Designing an antibody Fv against the potassium binding protein Kbp

Target, bacterial Kbp: MSNEEGIAGGAGMEGAAGGAGKTERTYVVQSGDTLSKIAKQYYGDANKYMDIFNANKDKLSDPDKIQVGQELIIP

Starting Fv: VH: EVQLVQSGAEVKKPGSSVKVSCKASGYTFTNSFIHWVRQAPGQGLEWIGYILTDDGDAKYAQKFQGRVTLTSDKSTSTAYMELSSLRSEDTAVYYCARQSMSIPALEVWGQGTTVTVSS VL: DIQMTQSPSSLSASVGDRVTITCRASEHVRNYLSWYQQKPGKVPKLLIYNADTLQEGVPSRFSGSGSGTDFTLTISSLQPEDVATYYCQHIFRSPQTFGQGTRLEIK

The site comprised helical Kbp residues (L35 to K37, K40, A46 to D51 and N54) and loop residues (T34, G44, D45 and D62 to D64). At the start, the heavy-chain CDR-H2 faced K40 and D45, CDR-H1 and CDR-H3 covered N47, Y49, M50 and the P63 loop, and the light-chain CDR-L1 met D51 and N54.

All structures and binding effects described here were computed, and none was measured. Binder residues are marked HC (heavy chain) or LC (light chain), and unmarked residues belong to the target. Numbering is sequential along each chain and follows no antibody scheme. Each step was made on, and compared with, the best design so far, called the reference.

1. HC F33→H together with HC Y50→L rendered the binder less potent in the prediction. In CDR-H1, HC F33 had packed against target A46, N47 and Y49, while HC Y50 in CDR-H2 had hydrogen-bonded to D45 and rested on N47. The variant could not be placed reliably, so its contacts are unknown. A smaller, more polar histidine may have covered the patch poorly, but the two substitutions could not be separated. The starting design remained the reference.

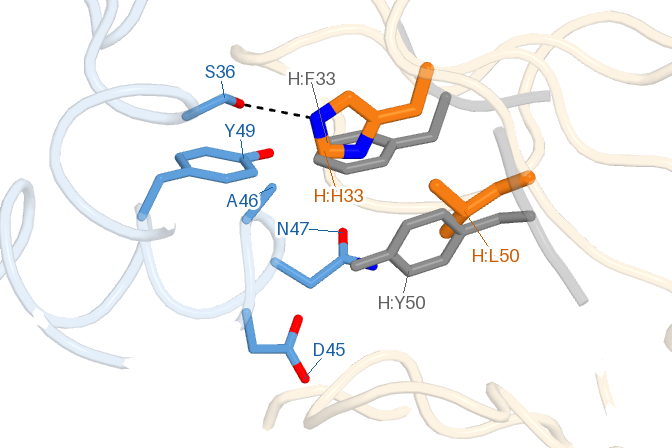
HC F33→H and HC Y50→L near target D45, A46, N47 and Y49, with old side chains in gray, new ones in orange and target residues in blue. Here and below, any dashes link polar atoms that lie close in one sampled model; the description keeps to bonds found in a majority of the models.

2. Here HC D55→Y and HC D57→P were examined, and predicted binding was diminished. Both CDR-H2 aspartates had formed salt bridges with target K40. The pair of substitutions removed both charges and introduced a proline that could have constrained the loop. Either effect might account for the loss, but the model gave no trustworthy arrangement in which to check. Neither substitution was kept.

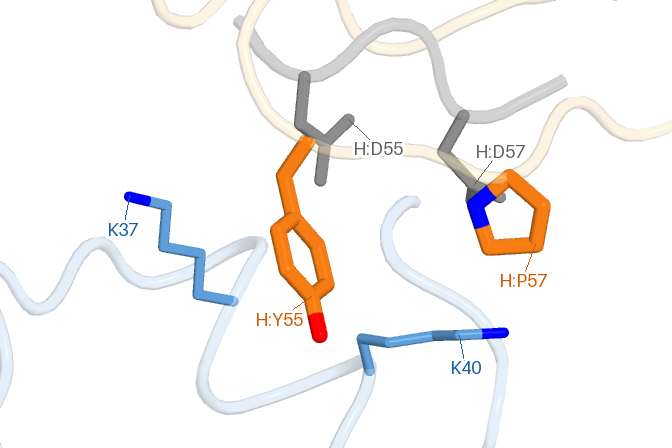
HC D55→Y and HC D57→P beside target K37 and K40.

3. Following HC Y50→I, the binder was expected to hold the target more tightly. The tyrosine's hydrogen bond to target D45 disappeared, and the isoleucine only grazed N47. Meanwhile the backbone of LC I91 gained a hydrogen bond to N47. Removing the bulky ring may have let that asparagine settle against the light chain, and the bond to D45 was evidently dispensable. This variant became the reference.

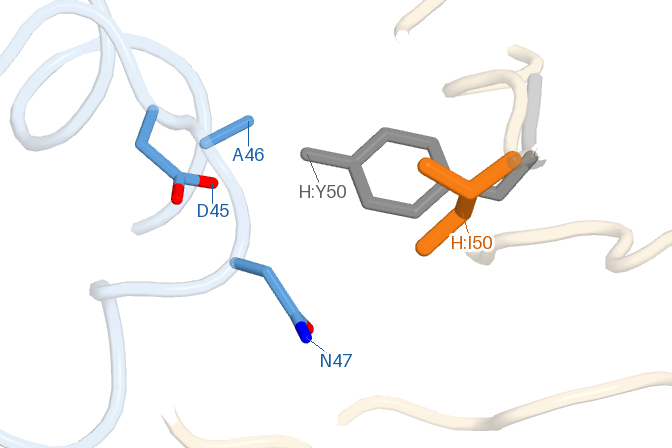
HC Y50→I with target D45, A46 and N47.

4. HC F33→Y combined with LC R30→E greatly weakened predicted binding. HC F33 had lain on target A46, N47 and Y49, and LC R30 in CDR-L1 had formed a salt bridge with D51. No dependable model of the new complex emerged. A glutamate facing D51 would exchange attraction for repulsion, which is a plausible cause, although the added tyrosine hydroxyl could also have contributed. The reference stood.

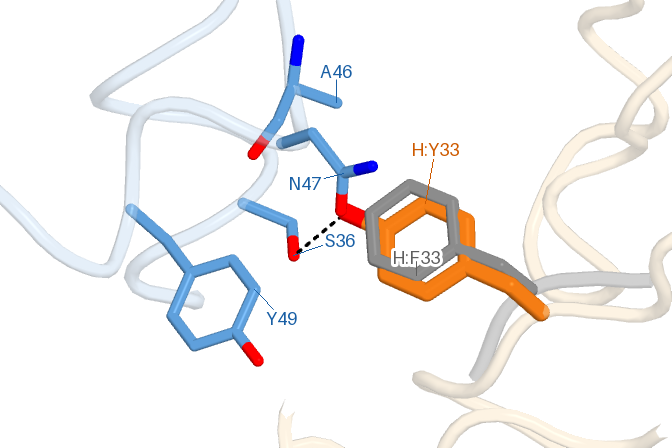
HC F33→Y with target S36, A46, N47 and Y49.

5. All told, the variant carrying HC S102→R and LC I91→A bound more strongly in the model. At the CDR-H3 position, arginine brushed target P63 just as serine had, but it brought a positive charge toward a loop bearing D62 and D64. In CDR-L3, the alanine lost the backbone hydrogen bond to N47, while LC Q96 gained a bond to that residue and HC I50 now packed against it. Better charge matching and a closer fit around N47 were both possible explanations. The two substitutions entered the reference together.

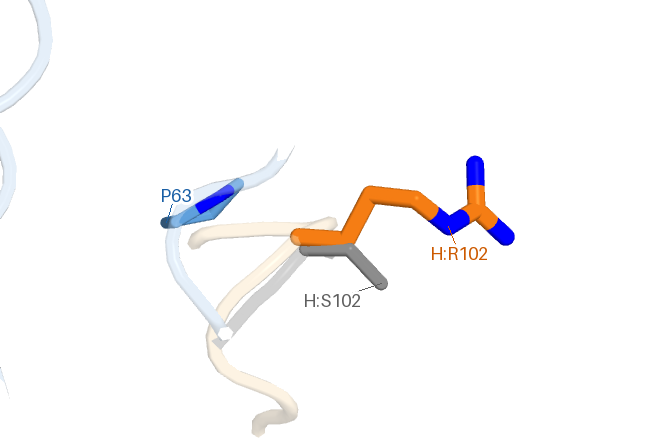
HC S102→R next to target P63.

6. HC D57→S with LC R93→L left the binder about as potent as before in the prediction. The serine still packed against target K40 but could not keep the salt bridge. LC R93 in CDR-L3 had made only glancing contact with D45 and K48, and the leucine retained just the touch on K48. Unless the effects cancelled, neither original charge contributed much, perhaps because HC D55 could still pair with K40. The reference was retained.

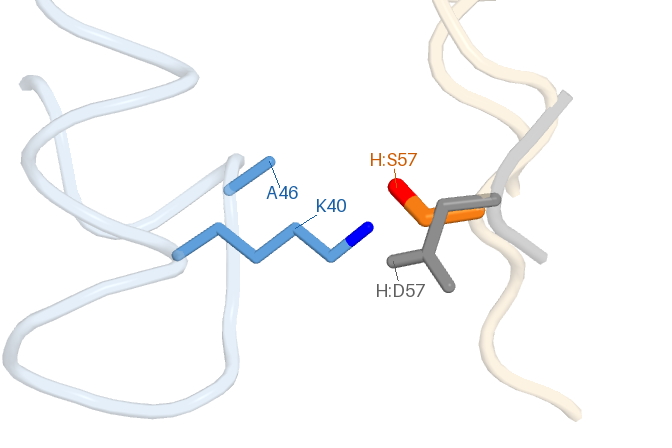
HC D57→S with target K40 and A46.

7. Here HC R102→E was examined alone, and computed binding was diminished. Where the arginine had lightly touched target P63, the glutamate put a negative charge close to D62 and D64. Repulsion from this acidic loop was the likely reason, showing how charge can matter even where a side chain makes little direct contact. The arginine stayed.

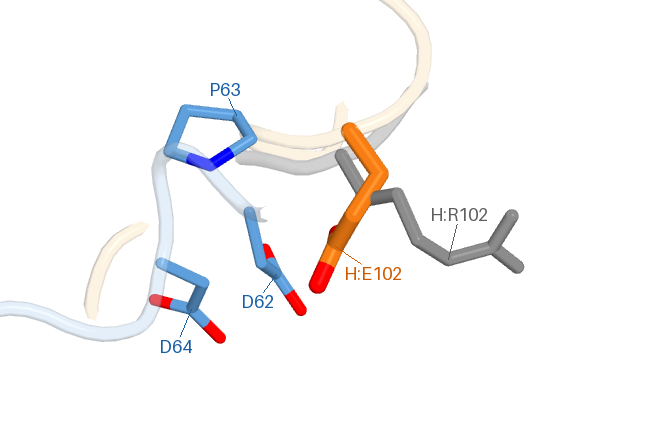
HC R102→E facing target D62, P63 and D64.

8. Following HC P104→V, the binder was predicted to bind far less tightly. The CDR-H3 proline had packed on target M50. Valine reached both Y49 and M50, and the backbone of HC I103 gained a hydrogen bond to Y49, but HC M101 lost its packing against P63. Proline restricts the backbone, so I would infer that it held the loop in a shape that seated HC M101, and that the new contacts did not repay the rearrangement. The substitution was discarded.

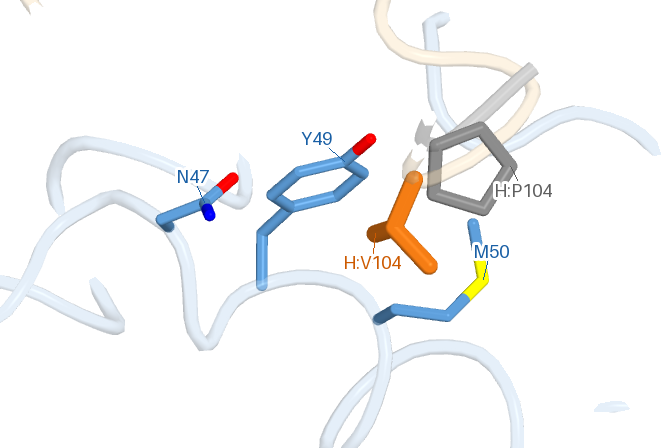
HC P104→V with target N47, Y49 and M50.

9. HC D57→Q left predicted binding essentially unchanged. Glutamine preserved the packing on target K40 and traded the salt bridge for hydrogen bonds to the backbone of G44 and A46. As with the serine in step 6, a neutral polar residue appeared to serve here about as well as an acid. With no clear gain, the reference kept its aspartate.

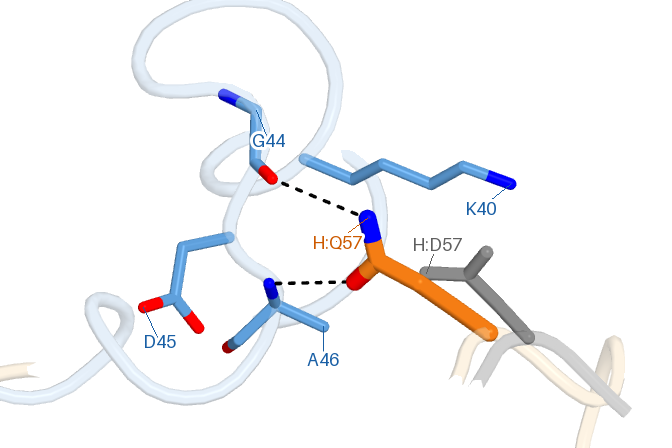
HC D57→Q among target K40, G44, D45 and A46.

10. All told, the HC R102→I and HC P104→M variant bound much more weakly in the model. The isoleucine skimmed target Y49, M50 and D62 to D64, with no charge to offer the aspartates. The methionine extended the proline's contact with M50 to include N47 and Y49, yet HC M101 again came away from P63. The resemblance to step 8 suggested a disturbed CDR-H3, though losing the arginine may have added to the cost. Neither substitution was carried forward.

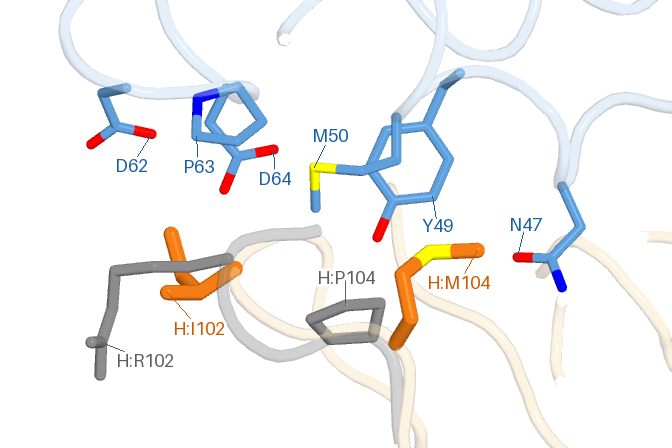
HC R102→I and HC P104→M with target N47, Y49, M50 and the D62 to D64 loop.

11. LC R30→K together with LC F92→D rendered the binder more potent in the prediction. The lysine preserved the salt bridge to target D51. In CDR-L3, the phenylalanine had scarcely met K48, whereas the aspartate engaged it through a backbone hydrogen bond, and LC Q96 lost its bond to N47. Exchanging a little-used aromatic ring for an acid near a lysine made chemical sense, but neither substitution was tested alone. This became the reference, in which HC R102 formed a salt bridge with D62 and HC D57 simply packed on K40.

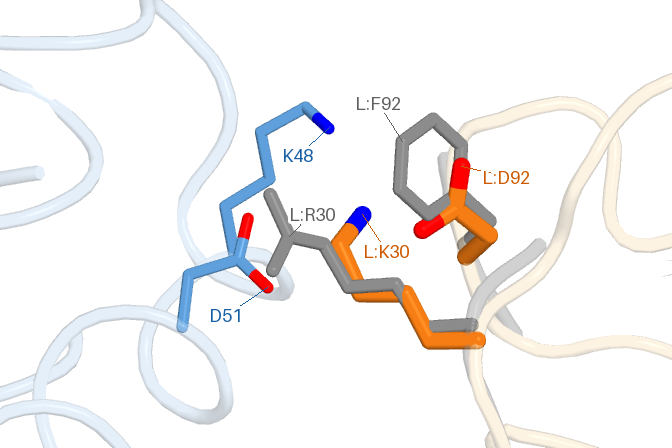
LC R30→K and LC F92→D with target K48 and D51.

12. Here HC D54→K and HC Q99→M were examined, and predicted binding was sharply diminished. HC D54 in CDR-H2 had packed against target K37, while the lysine made only faint contact with G32 and T34. HC Q99 in CDR-H3 had hydrogen-bonded to N47 and Y49, which the methionine side chain could not reproduce, and it merely grazed N47. A new backbone bond from LC A91 to N47 did not make up the difference. Both the lost polar contacts and a positive charge near K37 probably worked against the variant, and it was set aside.

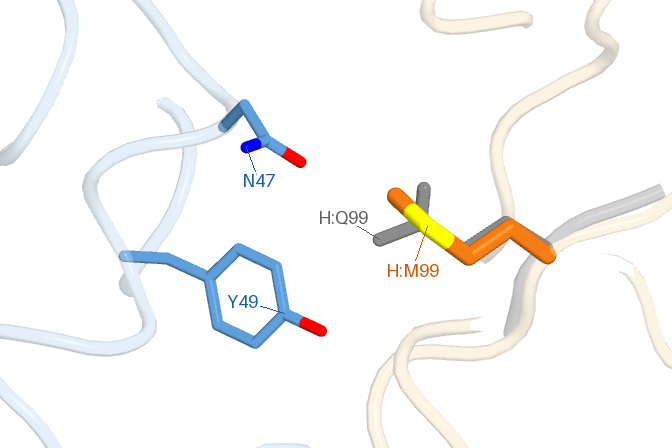
HC Q99→M with target N47 and Y49.

13. Following HC D57→F and HC R102→E, the binder was expected to bind less tightly. The phenylalanine spread beyond target K40 onto G44, D45 and A46. The glutamate kept the packing on P63 but replaced the salt bridge to D62 with a like charge near D62 and D64. Since that substitution had been unfavorable alone in step 7, it was the likelier cause, and any benefit from the ring was too small to offset it. The reference was unchanged.

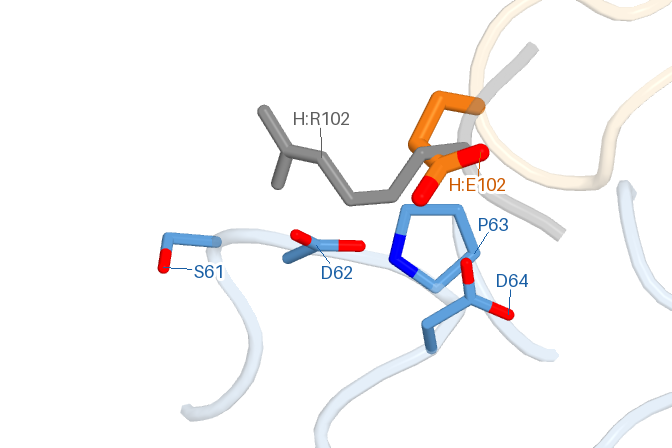
HC R102→E beside target S61, D62, P63 and D64.

14. HC Q99→M paired with HC A105→G weakened computed binding. Methionine again gave up the hydrogen bonds to target N47 and Y49, and HC position 105 made no persistent contact as either alanine or glycine. LC A91 gained a backbone bond to N47 and LC D92 a salt bridge to K48, but HC I50 left N47 and HC S100 lost its backbone bond to Y49. Two unfavorable variants now shared the loss of the glutamine, which suggested that its amide mattered, although glycine may also have loosened the loop. Neither substitution was adopted.

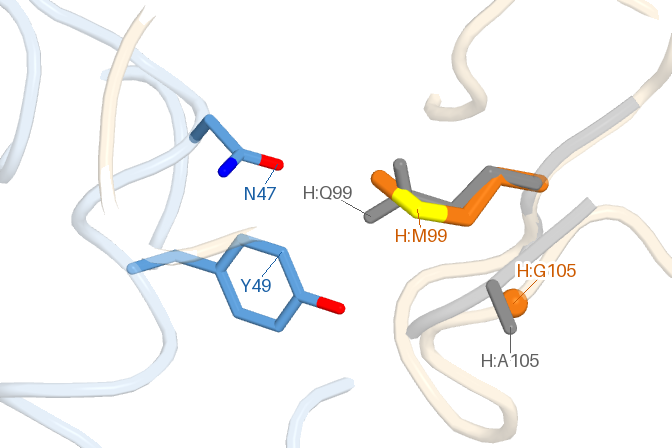
HC Q99→M and HC A105→G near target N47 and Y49.

15. All told, the HC F33→Y and HC D57→F variant was predicted to bind more weakly. The tyrosine kept the packing on target A46, N47 and Y49 and added hydrogen bonds to S36 and the A46 backbone. The new phenylalanine lay on K40, D45 and A46, and LC S94 gained hydrogen bonds to D45. However, HC S100 lost its backbone bond to Y49 and HC M101 its packing on S36. The added bulk may have displaced CDR-H3, though the contacts did not reveal which substitution was responsible. The reference stood.

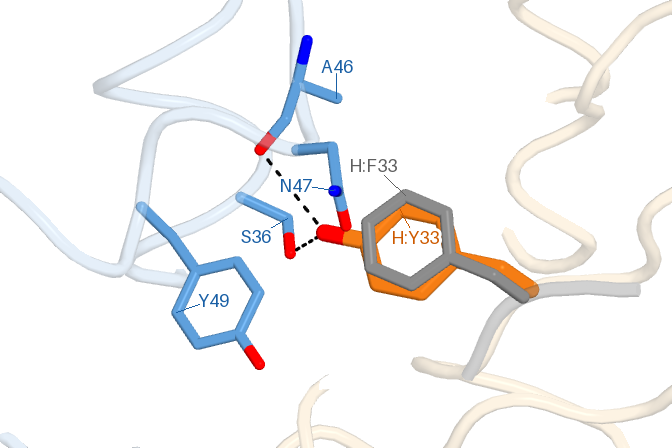
HC F33→Y with target S36, A46, N47 and Y49.

The best design overall came from step 11 and carried HC Y50→I, HC S102→R, LC R30→K, LC I91→A and LC F92→D. Its predicted binding was far better than that of the starting Fv, with moderate confidence in the modelled interface.

Final Fv: VH: EVQLVQSGAEVKKPGSSVKVSCKASGYTFTNSFIHWVRQAPGQGLEWIGIILTDDGDAKYAQKFQGRVTLTSDKSTSTAYMELSSLRSEDTAVYYCARQSMRIPALEVWGQGTTVTVSS VL: DIQMTQSPSSLSASVGDRVTITCRASEHVKNYLSWYQQKPGKVPKLLIYNADTLQEGVPSRFSGSGSGTDFTLTISSLQPEDVATYYCQHADRSPQTFGQGTRLEIK

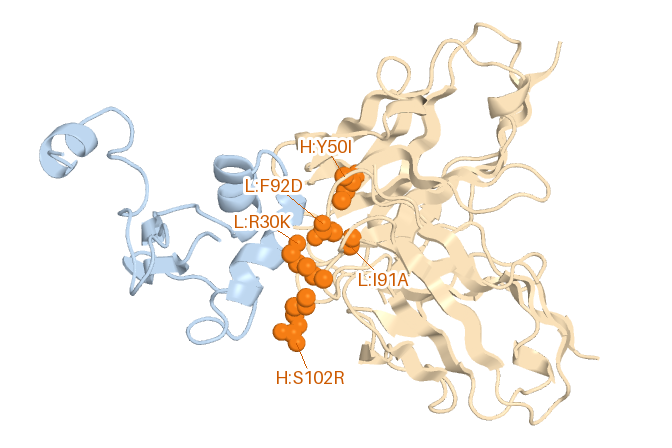
The final complex, with the target in pale blue, the binder in pale orange and side chains that differ from the start as orange spheres.

For this target, the predictions favored a well-seated center around N47, Y49 and M50. That meant phenylalanine at HC 33, isoleucine over tyrosine at HC 50, and a hydrogen-bonding glutamine at HC 99. Proline at HC 104 appeared to position CDR-H3 so that the backbone of HC S100 and HC M101 bonded to Y49 while the methionine side chain reached S36 and P63.

Around that center, the favored designs matched the target's charges. They had a basic residue at HC 102 for D62 and D64 and another at LC 30 for D51, beside the hydrogen bonds from LC Y32 to D51 and N54. Acids at HC 54, HC 55 and LC 92 lay near K37, K40 and K48, though their individual contributions were not isolated. HC 57 tolerated neutral polar side chains.

The predictions argued most directly against replacing HC P104 or placing an acid at HC 102. Paired substitutions also cautioned against an acid at LC 30, methionine at HC 99, and histidine or tyrosine at HC 33. Added contacts did not improve predicted binding when they came at the expense of the hold that CDR-H3 had on Y49 and P63.